Scientist: The target is amino-acid N-acetyltransferase from Pseudomonadota: MHLRSAVATDLAAIEALLKANELPTAGVAEHLSHFVVAVGPSGTIACGGVEYYAEFALMRSIVVARDARGRGLGDTIIAHLLAACRTRAVRSVALLTTTAEHYFAGQGFAPVARNEVPPPLLASSQFRGVCPASAITMLKVLMVDARPPRPTPS
The starting nanobody, numbered sequentially along its chain, is: QLQLVESGGGLVQAGGSMRLSCAASGFSKIIWWGWHRQAPGKQRELVAKILGVSTNYDDSVKGRFTISRDNTKNTVYLQMNSLKVEDTAVYYCAALDVGKGRLWEYWGQGTQVTVSS

Predicted complex (target, then binder):
């Protein structure tokens, strides 16, 4: 099973998969170059994507077709998208979820209040009413390296 | 001027308890707090962190240390119980602050914790 970057001809299949799982499609076309797909014999069986906002990113639209679940595709997509975020020097990643809080907690995301959302992410349509009011925001910090000293030149 | 100031360190007997505090001034929005420590001759290591409502601990301190915060005082705490000689280190507070579309990393000066046998 292999992930590949989405191309323009994948948009209809991605949107169909999202609609079938009652997920929003707003913003997919605008950010399509940062989406990935898994393609099986019957077509697109999984997808996921990222919106980039400076040192912050919003992971979105992660879905695995019902008959393809249980194969670790979700974990594979998330790992791939997080690696892409690190390559672009993203330092914190957010997502919105109504049903998968426990799953994403296991991936190192933590629930945060709306007033704890980094402001650059608020540019996303996902925070402007596209996602249900019941959705919770979760945040992951990617920078966990050794810390330099804080010199004070005198 | 953005500052993190640790306090509460000192000398304590093994088996004892101590609470560290780290107060932030001049910050706009801290989204992450961490306590690190550096023992003599060792690399600095993350001991505990808090992000949103979630806390995480290094295995060496689970069940003994508790991180908490008071948003009204812009302060993070580390309650350390059942202290061991190997907990002797300089303890550093760290915070991630969001400003001008970026995530900024800040560190305190450190406070010495010495656990005597």

Colleague: All the structures and binding effects we discuss are predicted, not measured.

Scientist: The first candidate is W32P+L51K. The binder's W32 in CDR1 grazes target V141, while L51 in CDR2 rests against target A110, L139 and V141. Is binding tighter, looser or the same?

Colleague: Far looser, by prediction, with no reliable binding mode, so the starting design stays the parent. Lysine may put a charge on a hydrophobic patch, and proline may distort the backbone.

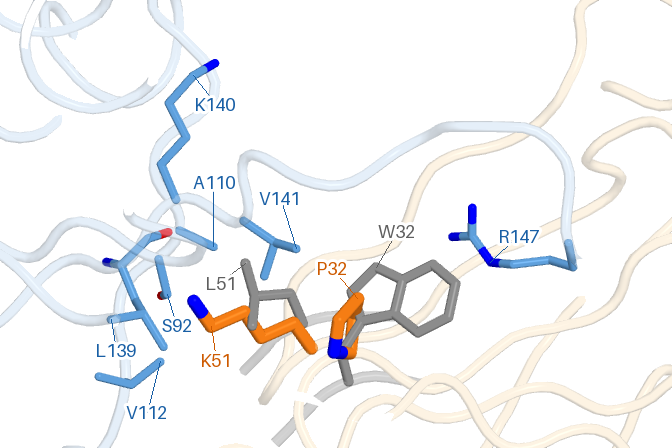
W32P+L51K laid onto the parent's pose near target A110, L139 and V141, with old side chains gray, new ones orange and target residues blue. The close-ups each come from a single predicted structure, whose polar contacts are dashed; the description keeps to bonds found in a majority of the models.

Scientist: In the binder's CDR3, L103 lies against target F56 and R91 and makes backbone hydrogen bonds to E55 and R91. Binder Y106 has no steady contact. Does L103F+Y106T impair binding?

Colleague: Yes, it is predicted to be severely impaired, and the binder's placement becomes uncertain. Phenylalanine may fit poorly in leucine's space, or tyrosine may help support the loop.

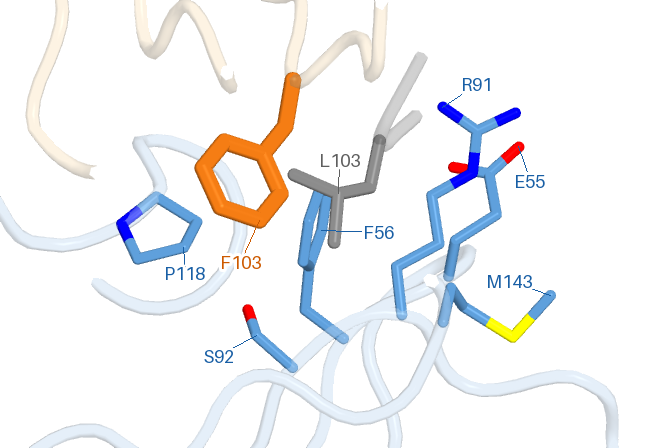
L103F beside target E55, F56 and R91.

Scientist: V98K+L103T changes that leucine along with CDR3's V98, which touches target F56 and P118. What's the binding outcome?

Colleague: A large predicted reduction, with no dependable complex. Both old side chains meet F56, so charged and polar replacements probably weaken a shared hydrophobic contact.

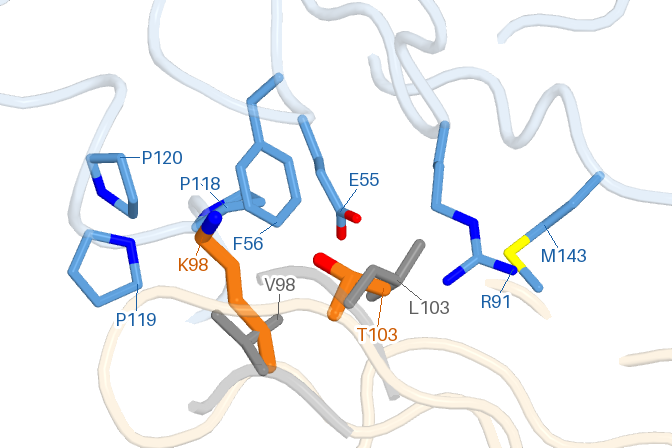
V98K+L103T laid onto the parent's pose near target F56, R91 and P118.

Scientist: V98D+L103P replaces the same two neighbors of target F56. What's your verdict?

Colleague: Much looser in the prediction, without a trustworthy pose. Aspartate is costly to bury, and proline lacks a backbone NH, which could disturb the hydrogen bonding at binder position 103.

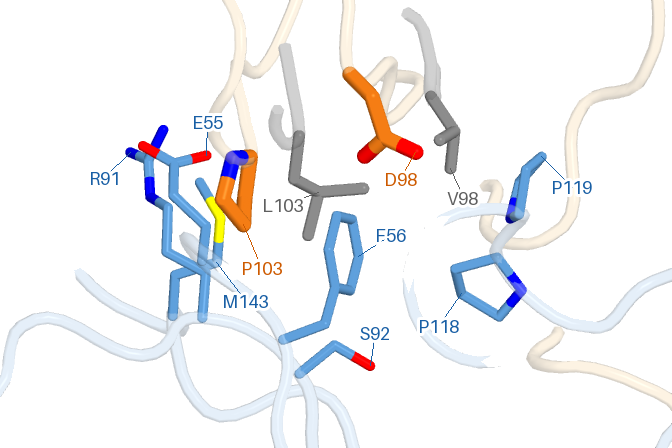
V98D+L103P laid onto the parent's pose near target E55, F56 and P118.

Scientist: Is binding impaired by W32R+V98L, at the binder's light contact with target V141 and its packing against F56 and P118?

Colleague: Yes, predicted binding is weaker, though the drop is smaller than the earlier ones. No clear pose emerges. Leucine is still hydrophobic but may be too long, or arginine may be unwelcome at 32.

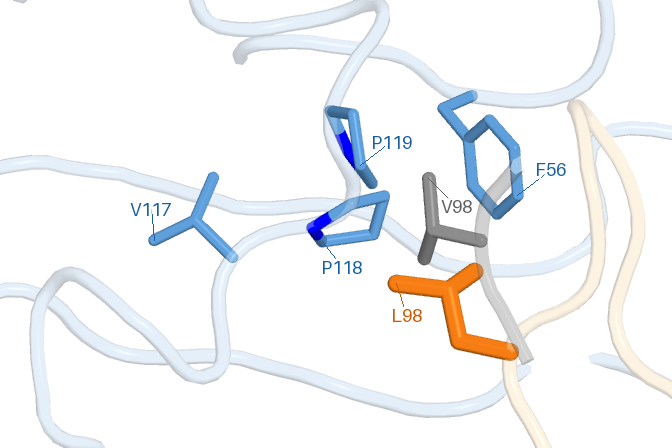
V98L beside target F56, P118 and P119.

Scientist: CDR3's L96 touches target V141 and M143, and L103 sits against target F56 and R91. What comes of L96V+L103R?

Colleague: A steep reduction in modelled binding, with the docking unresolved. Valine may fall short of the hydrophobic surface, while arginine would bring a positive charge close to target R91.

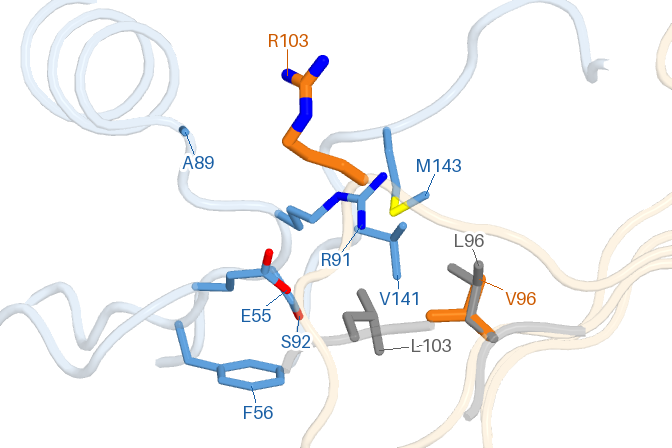
L96V+L103R laid onto the parent's pose near target F56, R91, V141 and M143.

Scientist: CDR1's K29 hydrogen-bonds to the backbone of target N115. Is K29H tighter, looser or the same?

Colleague: Far tighter, as predicted, and it becomes the parent. H29 hydrogen-bonds to the backbone of target E116 and V117 and lies against E116 and P119. Its compact ring probably supplies polar bonding and packing together better than flexible lysine. Elsewhere, binder S54 gains contact with target A110, and binder W107 loses contact with target R147.

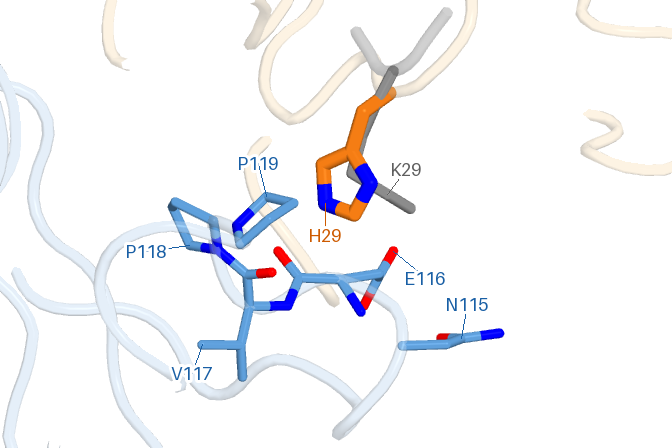
K29H beside target N115, E116, V117 and P119.

Scientist: In this parent, CDR1's I31 touches target P118 and L139. Does I31F impair binding?

Colleague: Yes, heavily, according to the prediction. F31 reaches target A110, V112, L139 and V141, but the pose shifts. Binder H29 loses its bond to V117 and its packing against P119, and binder L51 leaves L139. New hydrogen bonds, from H29 to target E116 and between the backbones of L103 and target D145, apparently don't compensate. The larger ring seems to push its neighbors out of place.

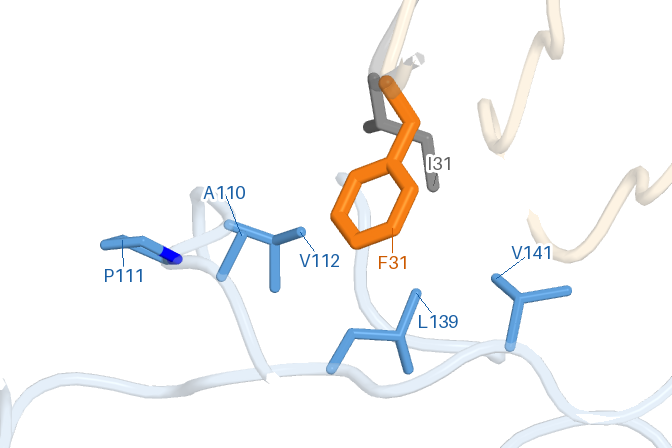
I31F near target A110, V112, L139 and V141, with the parent laid onto the new pose.

Scientist: CDR2's G52 lightly brushes target P111, V112 and E116, while binder L103 meets target E55, F56 and R91. What's the outcome of G52I+L103D?

Colleague: A large computed reduction, with no convincing complex. Isoleucine may crowd the glycine site, and aspartate would trade hydrophobic packing for a negative charge near E55.

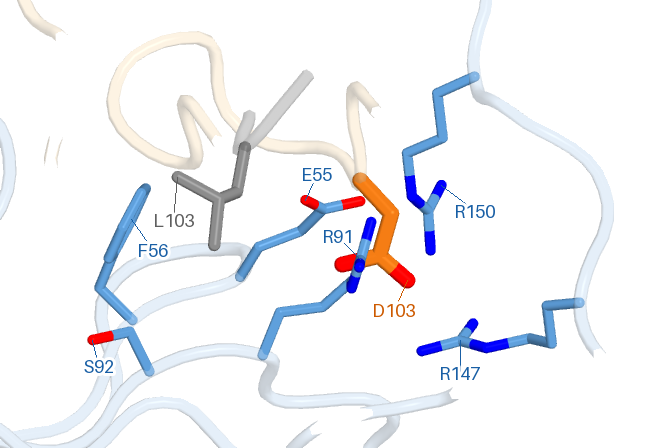
L103D laid onto the parent's pose near target E55, F56 and R91.

Scientist: Binder L96 now contacts target V141, and K100 in CDR3 has no steady partner. Give me a verdict on L96Y+K100S.

Colleague: Much looser is the prediction, and no new contacts can be trusted. Tyrosine may be too bulky beside V141, though I can't separate its effect from the serine's.

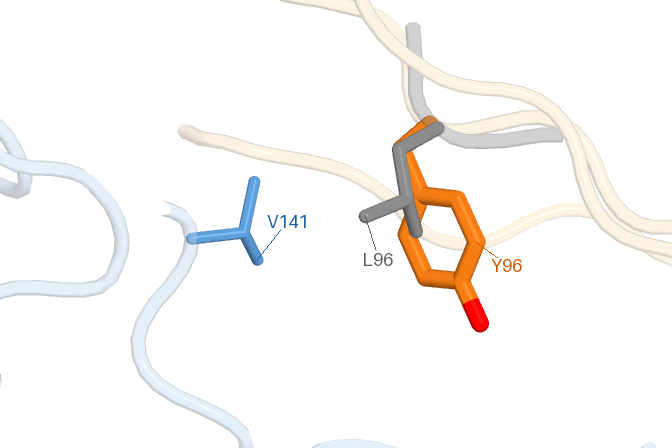
L96Y beside target V141.

Scientist: G52A+S54N changes the CDR2 glycine near target P111 and the serine against target A110. Does binding suffer?

Colleague: Yes, predicted binding falls sharply, and the pose is uncertain. Even alanine may be too much if this loop needs glycine's backbone freedom, or asparagine may crowd A110.

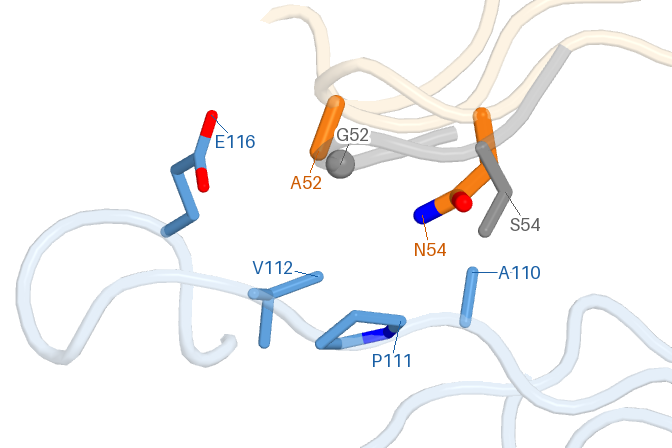
G52A+S54N beside target A110, P111, V112 and E116.

Scientist: What's the outcome of G52H+S54R, at those same contacts around target A110 and P111?

Colleague: A major reduction in expected binding, again without a settled pose. Two large side chains probably obstruct CDR2's close approach to the target.

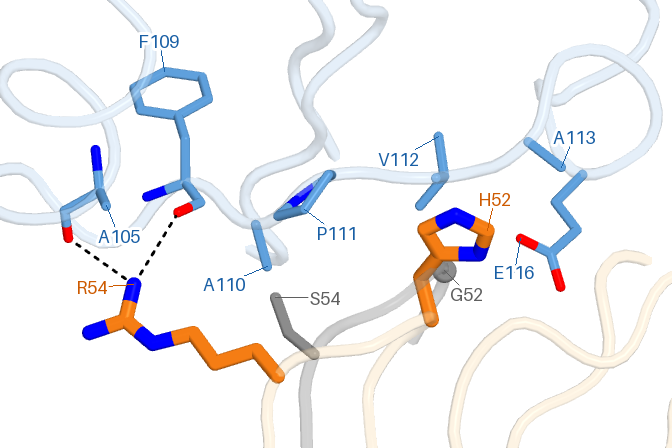
G52H+S54R beside target A110, P111, V112 and E116.

Scientist: Binder H29 engages target E116, V117 and P119, and Y106 now touches target T152. Is H29T+Y106N tighter, looser or the same?

Colleague: Far looser in the model, with no reliable placement. Threonine probably can't reproduce histidine's reach and flat packing surface, and losing the tyrosine ring may add to the cost.

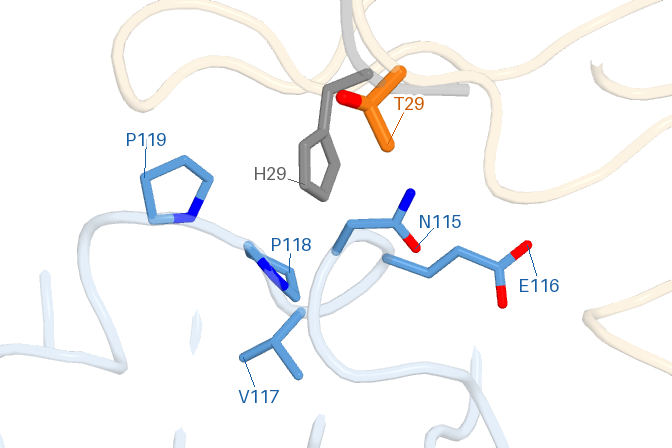
H29T beside target E116, V117 and P119.

Scientist: Binder I31 rests on target P118 and L139, and L96 on target V141. Is binding impaired by I31L+L96M?

Colleague: Yes, a severe loss is predicted, and the interface is left undefined. Both replacements are hydrophobic, which suggests that exact shape matters at one or both positions.

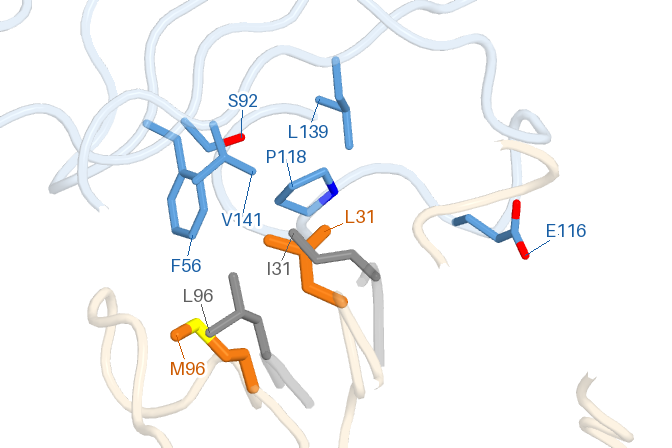
I31L+L96M beside target P118, L139 and V141.

Scientist: CDR2's V53 packs against target P111 and shares a backbone-to-backbone hydrogen bond with it. Binder K100 still lacks a steady partner. What's the outcome of V53S+K100N?

Colleague: A predicted improvement, making this the parent. S53 keeps the backbone bond and exchanges the packing for a hydrogen bond to P111's backbone, a role that suits a small hydroxyl side chain. N100 makes no steady contact. The new bond may explain the gain, but removing lysine's charge could also help.

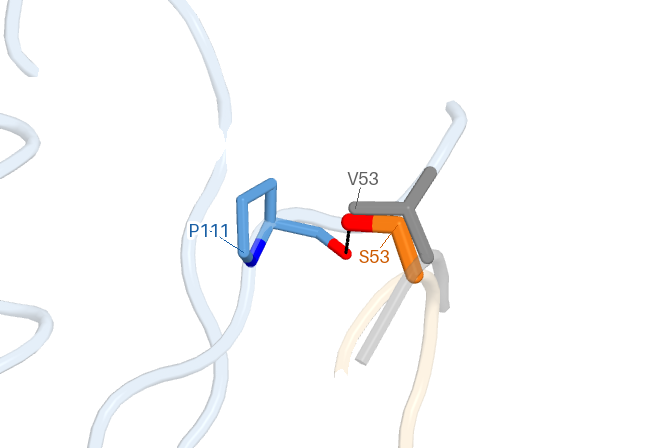
V53S beside target P111.

Scientist: Binder W32 only grazes target V141, and N100 is unpartnered. What's the verdict on W32E+N100D?

Colleague: Tighter, by prediction, so both mutations carry forward. D100 forms a salt bridge with target R150, while E32 still hardly touches V141. The salt bridge is a plausible cause, though the mutations aren't separated, and the contacts don't explain any contribution from E32.

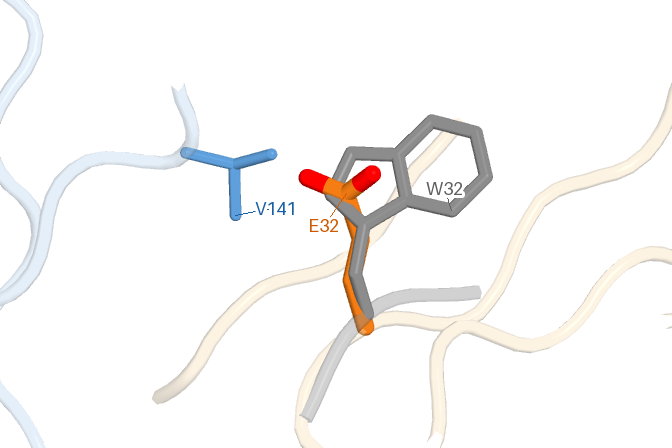
W32E beside target V141.

Scientist: Binder G52 skims target P111, V112 and E116, and S53 holds its backbone bond to P111. Does G52Q+S53E impair binding?

Colleague: Yes, computed binding is much weaker, with no dependable pose. Longer side chains may prevent the backbones from meeting, and glutamate could be repelled by target E116.

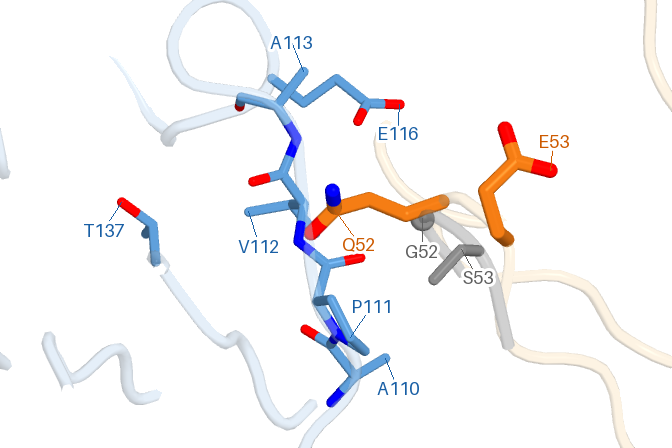
G52Q+S53E laid onto the parent's pose near target P111, V112 and E116.

Scientist: Which candidate is best overall?

Colleague: The one carrying K29H+W32E+V53S+K100D relative to the start. It is predicted to bind far better, with a confidently modelled interface: QLQLVESGGGLVQAGGSMRLSCAASGFSHIIEWGWHRQAPGKQRELVAKILGSSTNYDDSVKGRFTISRDNTKNTVYLQMNSLKVEDTAVYYCAALDVGDGRLWEYWGQGTQVTVSS

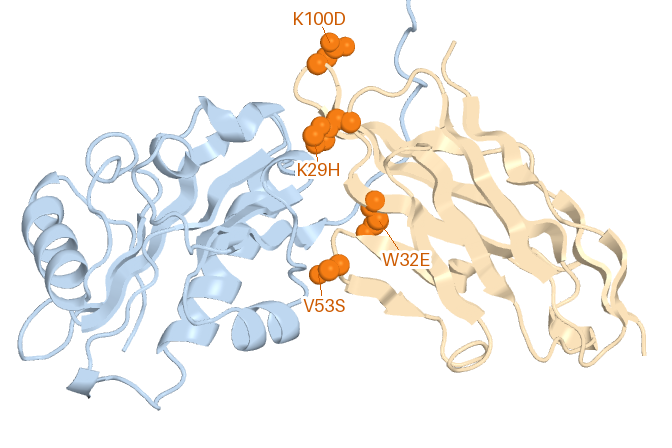
The final complex, with the target pale blue, the binder pale orange and side chains that differ from the start as orange spheres.

Scientist: What does this target want from a binder?

Colleague: In CDR1, the predictions favor histidine at 29, bonding to the backbone of target E116 and V117 and packing against P119. That is the only gain traced to a single mutation. They also favor isoleucine at 31 against target L139, where phenylalanine shifts the pose.

In CDR2, they favor L51 on target A110 and L139, followed by small residues: glycine at 52, serine at 53 for backbone pairing with target P111, and serine at 54 against A110. In CDR3, they favor aliphatic side chains, with L96 on target V141, V98 on F56, P118 and P119, and L103 on F56 and R91. The backbone of binder G101 and L103 also bonds to target E55.

Around that core, they favor complementary charges: binder D97 and D100 pair with target R150, and framework R69 with target E116. Glutamate is accommodated at binder position 32.

The predictions argue against bulk at binder positions 31, 52 and 54, charges at 51, 98 and 103, proline at 32 or 103, and reshaping L96. Apart from I31F, those warnings come from paired mutations, so each position's share remains uncertain.